Biochemist: The target is a DUF2185 domain-containing protein from Bacillota, possibly just one domain of it: MFGKKKVFEDLPNTMVLTTKEVIANKRGILFVSHDADDGMWQFHCGTDVDMEDAMMVALEEIIDFDPAITAIADLPLGWVAWREDITSPWKREEAN

The starting binder is an antibody Fv, numbered sequentially along each chain: VH: EVQLVQSGGGLVKPGGSLRLSCAASGIEIELNLMSWVRQAPGKGLEWVSVIFLLGSTYYADSVKGRFTISRDNSKNTLYLQMNSLRAEDTAVYYCARYGYRSPNRKNLNYWGQGTLVTVSS VL: DIQMTQSPSSLSASVGDRVTITCRASQSIRYYLNWYQQKPGKAPKLLIYAASNLESGVPSRFSGSGSETEFTLTISSLHPDDFATYYCQQYNFGHPFTFGQGTKVEIK

Computed backbone of the complex, before any changes:
Amino acid sequence: MFGKKKVFEDLPNTMVLTTKEVIANKRGILFVSHDADDGMWQFHCGTDVDMEDAMMVALEEIIDFDPAITAIADLPLGWVAWREDITSPWKREEAN
Amino acid sequence: EVQLVQSGGGLVKPGGSLRLSCAASGIEIELNLMSWVRQAPGKGLEWVSVIFLLGSTYYADSVKGRFTISRDNSKNTLYLQMNSLRAEDTAVYYCARYGYRSPNRKNLNYWGQGTLVTVSS
Amino acid sequence: DIQMTQSPSSLSASVGDRVTITCRASQSIRYYLNWYQQKPGKAPKLLIYAASNLESGVPSRFSGSGSETEFTLTISSLHPDDFATYYCQQYNFGHPFTFGQGTKVEIK
Repeated sequence: MFGKKKVFEDLPNTMVLTTKEVIANKRGILFVSHDADDGMWQFHCGTDVDMEDAMMVALEEIIDFDPAITAIADLPLGWVAWREDITSPWKREEAN
Repeated sequence: EVQLVQSGGGLVKPGGSLRLSCAASGIEIELNLMSWVRQAPGKGLEWVSVIFLLGSTYYADSVKGRFTISRDNSKNTLYLQMNSLRAEDTAVYYCARYGYRSPNRKNLNYWGQGTLVTVSS
Repeated sequence: DIQMTQSPSSLSASVGDRVTITCRASQSIRYYLNWYQQKPGKAPKLLIYAASNLESGVPSRFSGSGSETEFTLTISSLHPDDFATYYCQQYNFGHPFTFGQGTKVEIK
């Protein structure tokens, strides 16, 4: 990626959502949403997410887990970002 | 059904220490965002501390360096270790759990019954 | 940090009255605001989340409104059970969680 490194405007202790599959199974983050309804950041390894697998973590914890998400730190409210694998560039779109 | 049952607390002299406990049932503490909130007699609520799933902890400035939040996942129990206690730490201490399902996220939707800590000479 | 100011600090009202409590934020928190009820000797109970949504099991006489910096909790017809202290709480992302100082509702 070109340009200067991005940082999240959110504080490091901001509550964000991930899944057991990301944390416990050490799978890569492939899908990110910045939810318009409550401003939540979500970090997933796929599209099939069971909310029973949801885990609340600190923003700095998930950044430490996968620093590549800093490339989309400027993702606007109501947008999603995804990539095909951990070596692919992020793609962005407005959520429906 | 979610229940948070608190124990510990009591009377302690300034400079002393106490450990508060919060035993959970109906949820796994290791999968939930947990916090401590306190209320001085006749005063409002004050957030104290939070522990995130991956172990990061955060504190209100008024307790930073003196209090430690922790958990024992095998006992499904949250703790608050309070050191170097001061008269202004006198309060009822609550443990609480944050919601995690949209749209009811980031709110304290389950509370323990409260534990009184009195710091007095 | 975001300061939350409630008004009034206390009020007296009769059963059946309409009661309105206001919460003002020191900067915009959009709609990231909760309301809690606390009765003497009890833990706080969540009433309203995201400014206007009733928590499960909360009577419909409670309602919340507002956004940005000004928020209102309304009890349309006060019941004896509603004698309590009410707190607003902001959870705007990236800021410490803060509570208003509380509003005590006393029944005449």

How does it sit?

Structural biologist: Every structure and outcome here is a computer prediction, not a measurement. The heavy-chain CDR-H2 loop lies against target strand residues M15, M55, V57 and A58, and hydrogen-bonds to target E60 and E61. Arginines in CDR-H3 pair with target carboxylates, while the light chain meets the target's acidic loop around D37 and D38.

Biochemist: What does heavy-chain Y100→R + light-chain G94→P do?

Structural biologist: That mutant scores far below the starting design, which remains the baseline. The tyrosine rests on target A54 and M56, and the glycine only grazes the target. The mutant has no reliable modelled placement, so its contacts cannot tell us which change is responsible.

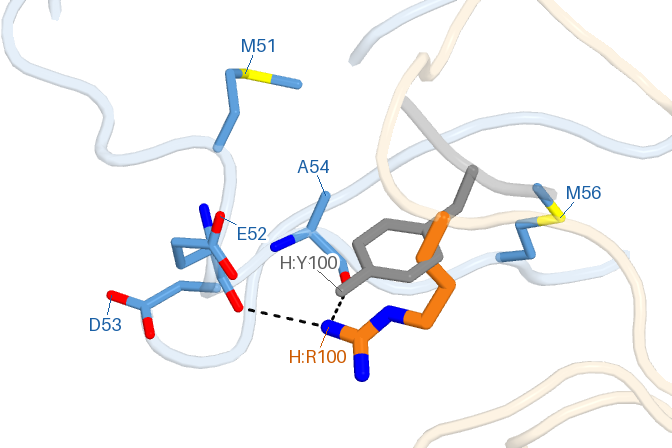
Heavy-chain Y100→R near target A54 and M56, with the old side chain gray, the new one orange and target residues blue. Throughout, dashed lines are the polar contacts of just the one model drawn; the text goes by what most predictions agree on, which may be fewer bonds.

Biochemist: And heavy-chain L53→V?

Structural biologist: It is predicted to boost binding and becomes the baseline. Valine keeps leucine's contact with target M55 and adds both packing and a backbone-to-backbone hydrogen bond with M56, although heavy-chain S102 loses its bond to target D37. The shorter side chain may let the backbones approach.

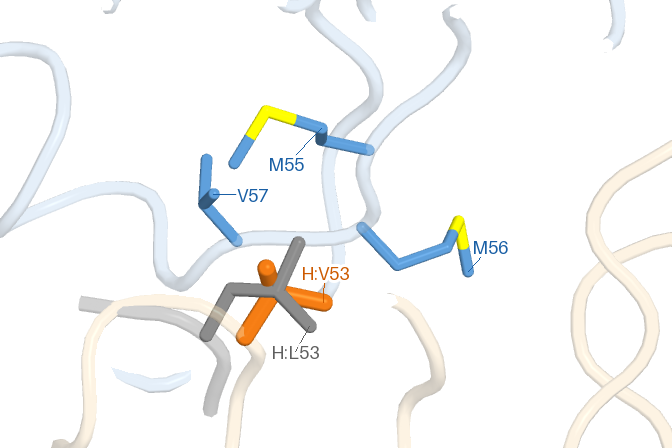
Heavy-chain L53→V beside target M55, M56 and V57.

Biochemist: What about heavy-chain R101→S + heavy-chain R105→F + light-chain Y32→N?

Structural biologist: This mutant comes out ahead in the prediction, and all three changes stay. The binder shifts position. Serine gives up a contact with target M51, while phenylalanine trades salt bridges to target D35, D37 and D38 for packing against M51 and A54. Asparagine replaces tyrosine's packing with a hydrogen bond to the target's D38 backbone. Those salt bridges seem dispensable, but no single change can take the credit.

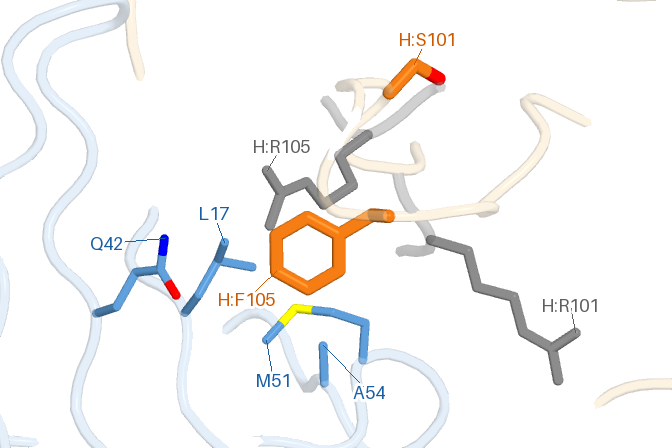
Heavy-chain R105→F + R101→S near target Q42, M51 and A54, with the old binder laid onto the new pose.

Biochemist: How does light-chain R30→M + Y31→I fare?

Structural biologist: It is expected to be a stronger binder and is carried forward. Where arginine only skims the target, methionine settles against D38, G39 and L77. Isoleucine covers target D38 as well as the D37 that tyrosine touches. Close packing may suit this loop despite its charge.

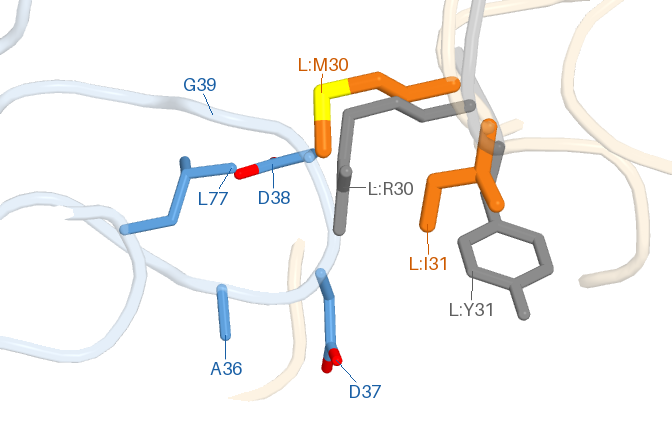
Light-chain R30→M + Y31→I with target D37, D38, G39 and L77.

Biochemist: And heavy-chain F52→S + light-chain I31→H?

Structural biologist: The pair is predicted to diminish binding and is dropped. Serine hydrogen-bonds to target E61 but forfeits the ring's packing on M15, V57 and A58. Histidine likewise swaps packing for a bond to the target's D37 backbone. Heavy-chain V53 also loses its hold on target M56. The new polar contacts apparently cannot repay these losses.

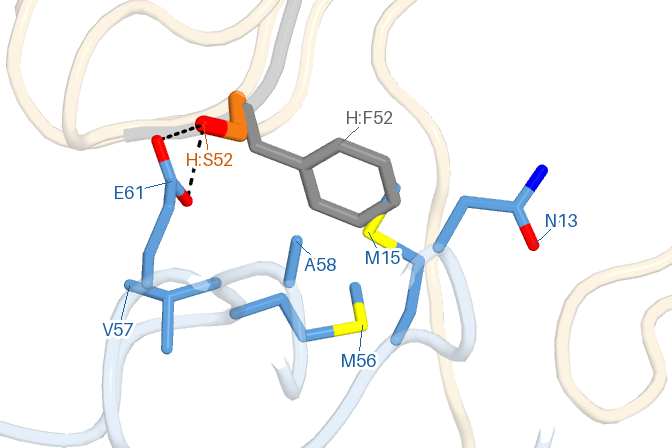
Heavy-chain F52→S among target M15, V57, A58 and E61.

Biochemist: What happens with light-chain H95→P?

Structural biologist: It scores about level with the baseline and is not adopted. Histidine hardly reaches target N13, whereas proline packs there and adds a backbone hydrogen bond. Light-chain M30 loses target L77, perhaps offsetting that gain.

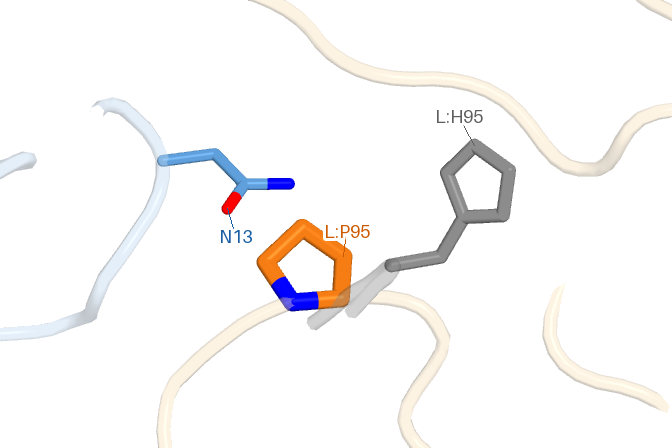
Light-chain H95→P next to target N13.

Biochemist: And light-chain I31→K?

Structural biologist: Predicted binding is essentially unchanged, so isoleucine stays. Lysine keeps the contact with target D37, loses D38 and forms no salt bridge with either.

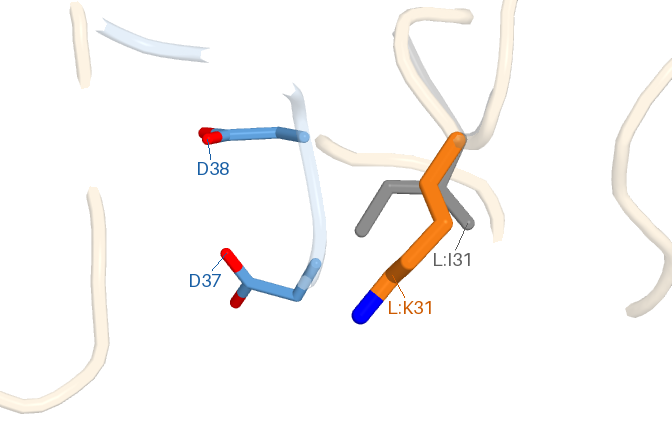
Light-chain I31→K beside target D37 and D38.

Biochemist: What of heavy-chain F52→L + heavy-chain N104→H + heavy-chain K106→Q + light-chain I31→L?

Structural biologist: It comes out far behind in the prediction, and the baseline stands. Histidine gains contacts with target D35 and D38, and glutamine with M40 and M56, where their predecessors contribute little. However, the heavy-chain leucine loses target M15 and the light-chain leucine loses target D38. Backbone bonds from heavy-chain V53 and G55 to target M56 and E61 also disappear, suggesting that a loosened CDR-H2 outweighs the gains.

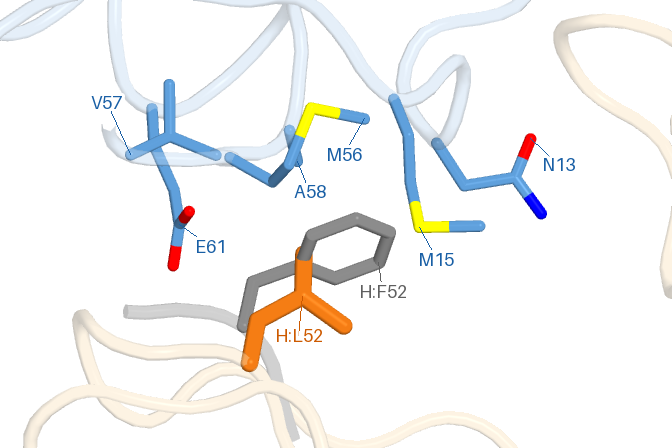
Heavy-chain F52→L among target M15, V57 and A58.

Biochemist: And light-chain F93→G?

Structural biologist: It roughly ties with the baseline, which keeps phenylalanine. The ring has no persistent target contact at this stage, and glycine merely brushes target T14 and M15, so there is probably little to lose.

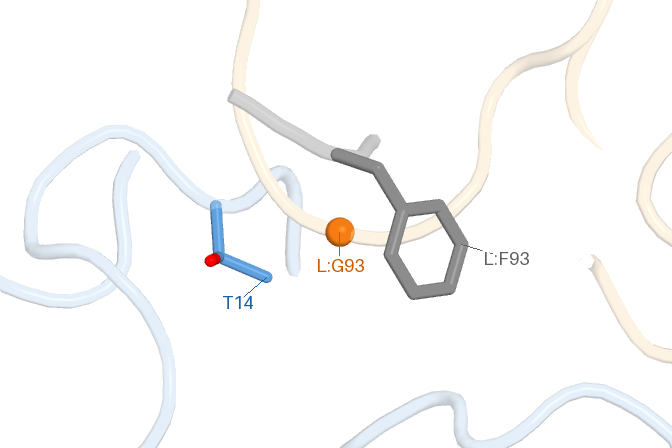
Light-chain F93→G near target T14.

Biochemist: How about heavy-chain G55→Y + N107→S?

Structural biologist: This mutant is expected to be a weaker binder and is set aside. Tyrosine preserves glycine's backbone bond to target E61, and neither asparagine nor serine engages much. The cost may lie nearby: heavy-chain V53 loses target M56, backbone bond included, and heavy-chain L54 loses target V57, despite new packing elsewhere on target M15 and M40.

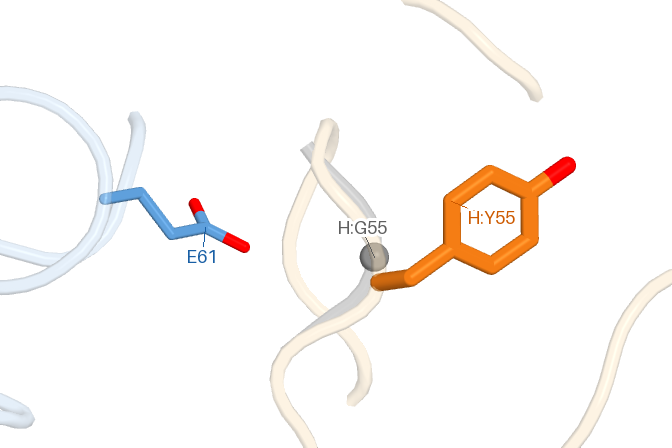
Heavy-chain G55→Y beside target E61.

Biochemist: And heavy-chain K106→G + light-chain M30→R + light-chain N32→H + light-chain N92→H?

Structural biologist: It scores far below the baseline, so none is kept. Arginine replaces methionine's packing with a bond to the target's A36 backbone, while light-chain H32 retains the bond to target D38. The other two positions make little contact before or after. Heavy-chain Y100 loses its bond to target D38 and its packing on M40, and light-chain I31 loses target D37. A poorer fit around the acidic loop is a plausible cause.

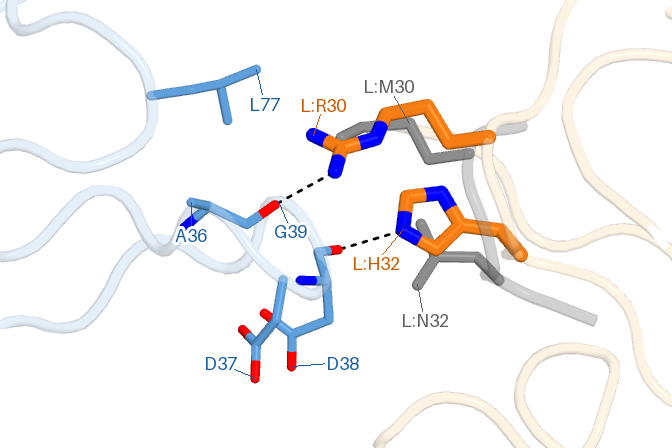
Light-chain M30→R + N32→H with target A36, D38, G39 and L77.

Biochemist: What does heavy-chain F52→W + light-chain I31→R + light-chain N92→Y give?

Structural biologist: It is predicted to diminish binding sharply and is discarded. Tryptophan touches more of the target than phenylalanine does, tyrosine adds a backbone bond with target M15, and arginine keeps only target D38. Yet heavy-chain L33 and V53 both lose target M56, along with the backbone bond there. The larger ring may wedge its neighbours away.

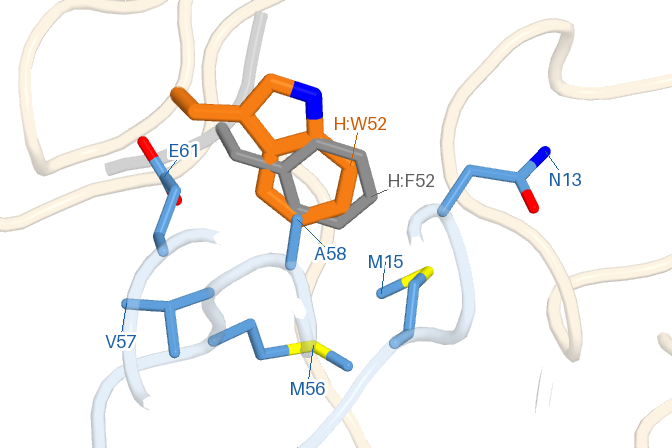
Heavy-chain F52→W among target M15, M56, V57, A58 and E61.

Biochemist: And heavy-chain L31→N + heavy-chain F52→L + heavy-chain V53→P + light-chain N92→I?

Structural biologist: That comes out behind in the prediction, leaving the baseline in place. The new asparagine reaches target K20, leucine and proline preserve the earlier packing, and isoleucine makes no lasting contact. But the backbone bond with target M56 goes, possibly because proline lacks an amide hydrogen and restricts the loop. Heavy-chain G55 also loses its bond to target E61.

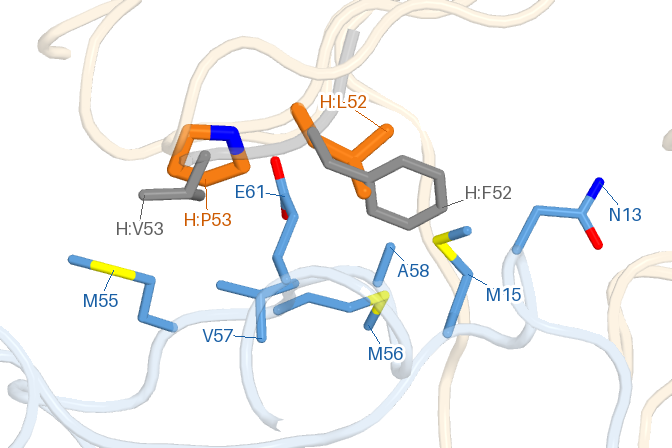
Heavy-chain F52→L + V53→P near target M15, M55, M56 and V57.

Biochemist: What about heavy-chain L31→D + heavy-chain N104→K + light-chain H95→P + light-chain F97→W?

Structural biologist: It scores above the baseline and replaces it. Where leucine only grazes target M55, aspartate packs against it and forms a salt bridge with K20. Tryptophan reaches target M15, which phenylalanine does not, proline again engages target N13, and the new lysine finds no stable partner. Since proline alone is neutral, aspartate and tryptophan are likelier contributors, though neither is isolated.

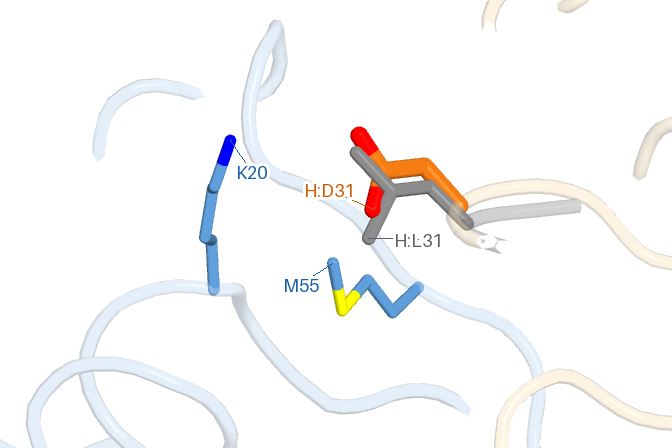
Heavy-chain L31→D with target K20 and M55.

Biochemist: And light-chain I31→R?

Structural biologist: The prediction is about the same, so isoleucine remains. Like lysine, arginine touches target D37 and lets go of D38 without forming a salt bridge. Extra CDR-H2 contacts with target V57 and E61 bring no evident gain.

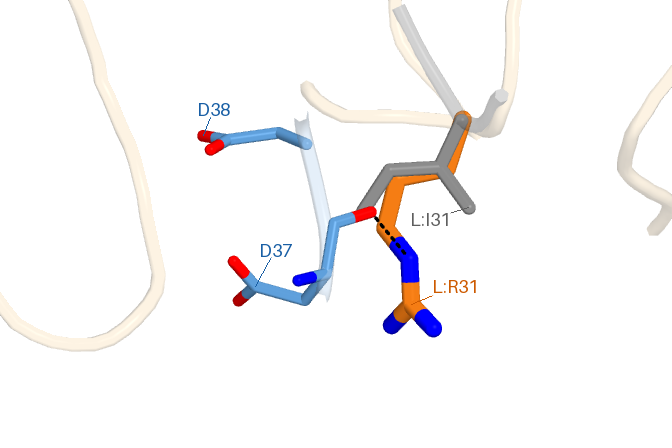
Light-chain I31→R beside target D37 and D38.

Biochemist: Which design is best overall?

Structural biologist: The one carrying heavy-chain L31→D + L53→V + R101→S + N104→K + R105→F and light-chain R30→M + Y31→I + Y32→N + H95→P + F97→W. It scores far above the start, with a confidently predicted interface.

Its sequence is: VH: EVQLVQSGGGLVKPGGSLRLSCAASGIEIEDNLMSWVRQAPGKGLEWVSVIFVLGSTYYADSVKGRFTISRDNSKNTLYLQMNSLRAEDTAVYYCARYGYSSPKFKNLNYWGQGTLVTVSS VL: DIQMTQSPSSLSASVGDRVTITCRASQSIMINLNWYQQKPGKAPKLLIYAASNLESGVPSRFSGSGSETEFTLTISSLHPDDFATYYCQQYNFGPPWTFGQGTKVEIK

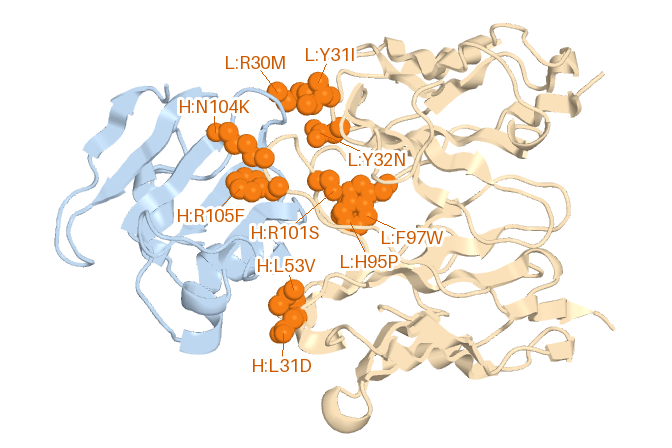
The final complex, with the target pale blue, the binder pale orange and side chains that differ from the start as orange spheres.

Biochemist: So what does this target want from a binder?

Structural biologist: The predictions favor nonpolar packing on its methionine-rich strands, secured by backbone hydrogen bonds. That means heavy-chain F52 over target M15, V57 and A58, and a compact heavy-chain V53 bonded to target M56. Heavy-chain G55, S56 and Y58 supply hydrogen bonds to target E61 and E60. Aromatic heavy-chain Y100 and F105 and light-chain W97 cover target M40, M51 and M15 respectively, and acidic heavy-chain D31 meets target K20. At the target's acidic loop, they favor hydrophobic light-chain M30 and I31 beside a small, polar N32; positive charge at light-chain position 31 adds nothing.

They argue most consistently against disturbing CDR-H2. Every mutant that loses the backbone bond to target M56 falls behind, including all those replacing heavy-chain F52, although each carries several changes. In none of them do added contacts elsewhere make up the difference.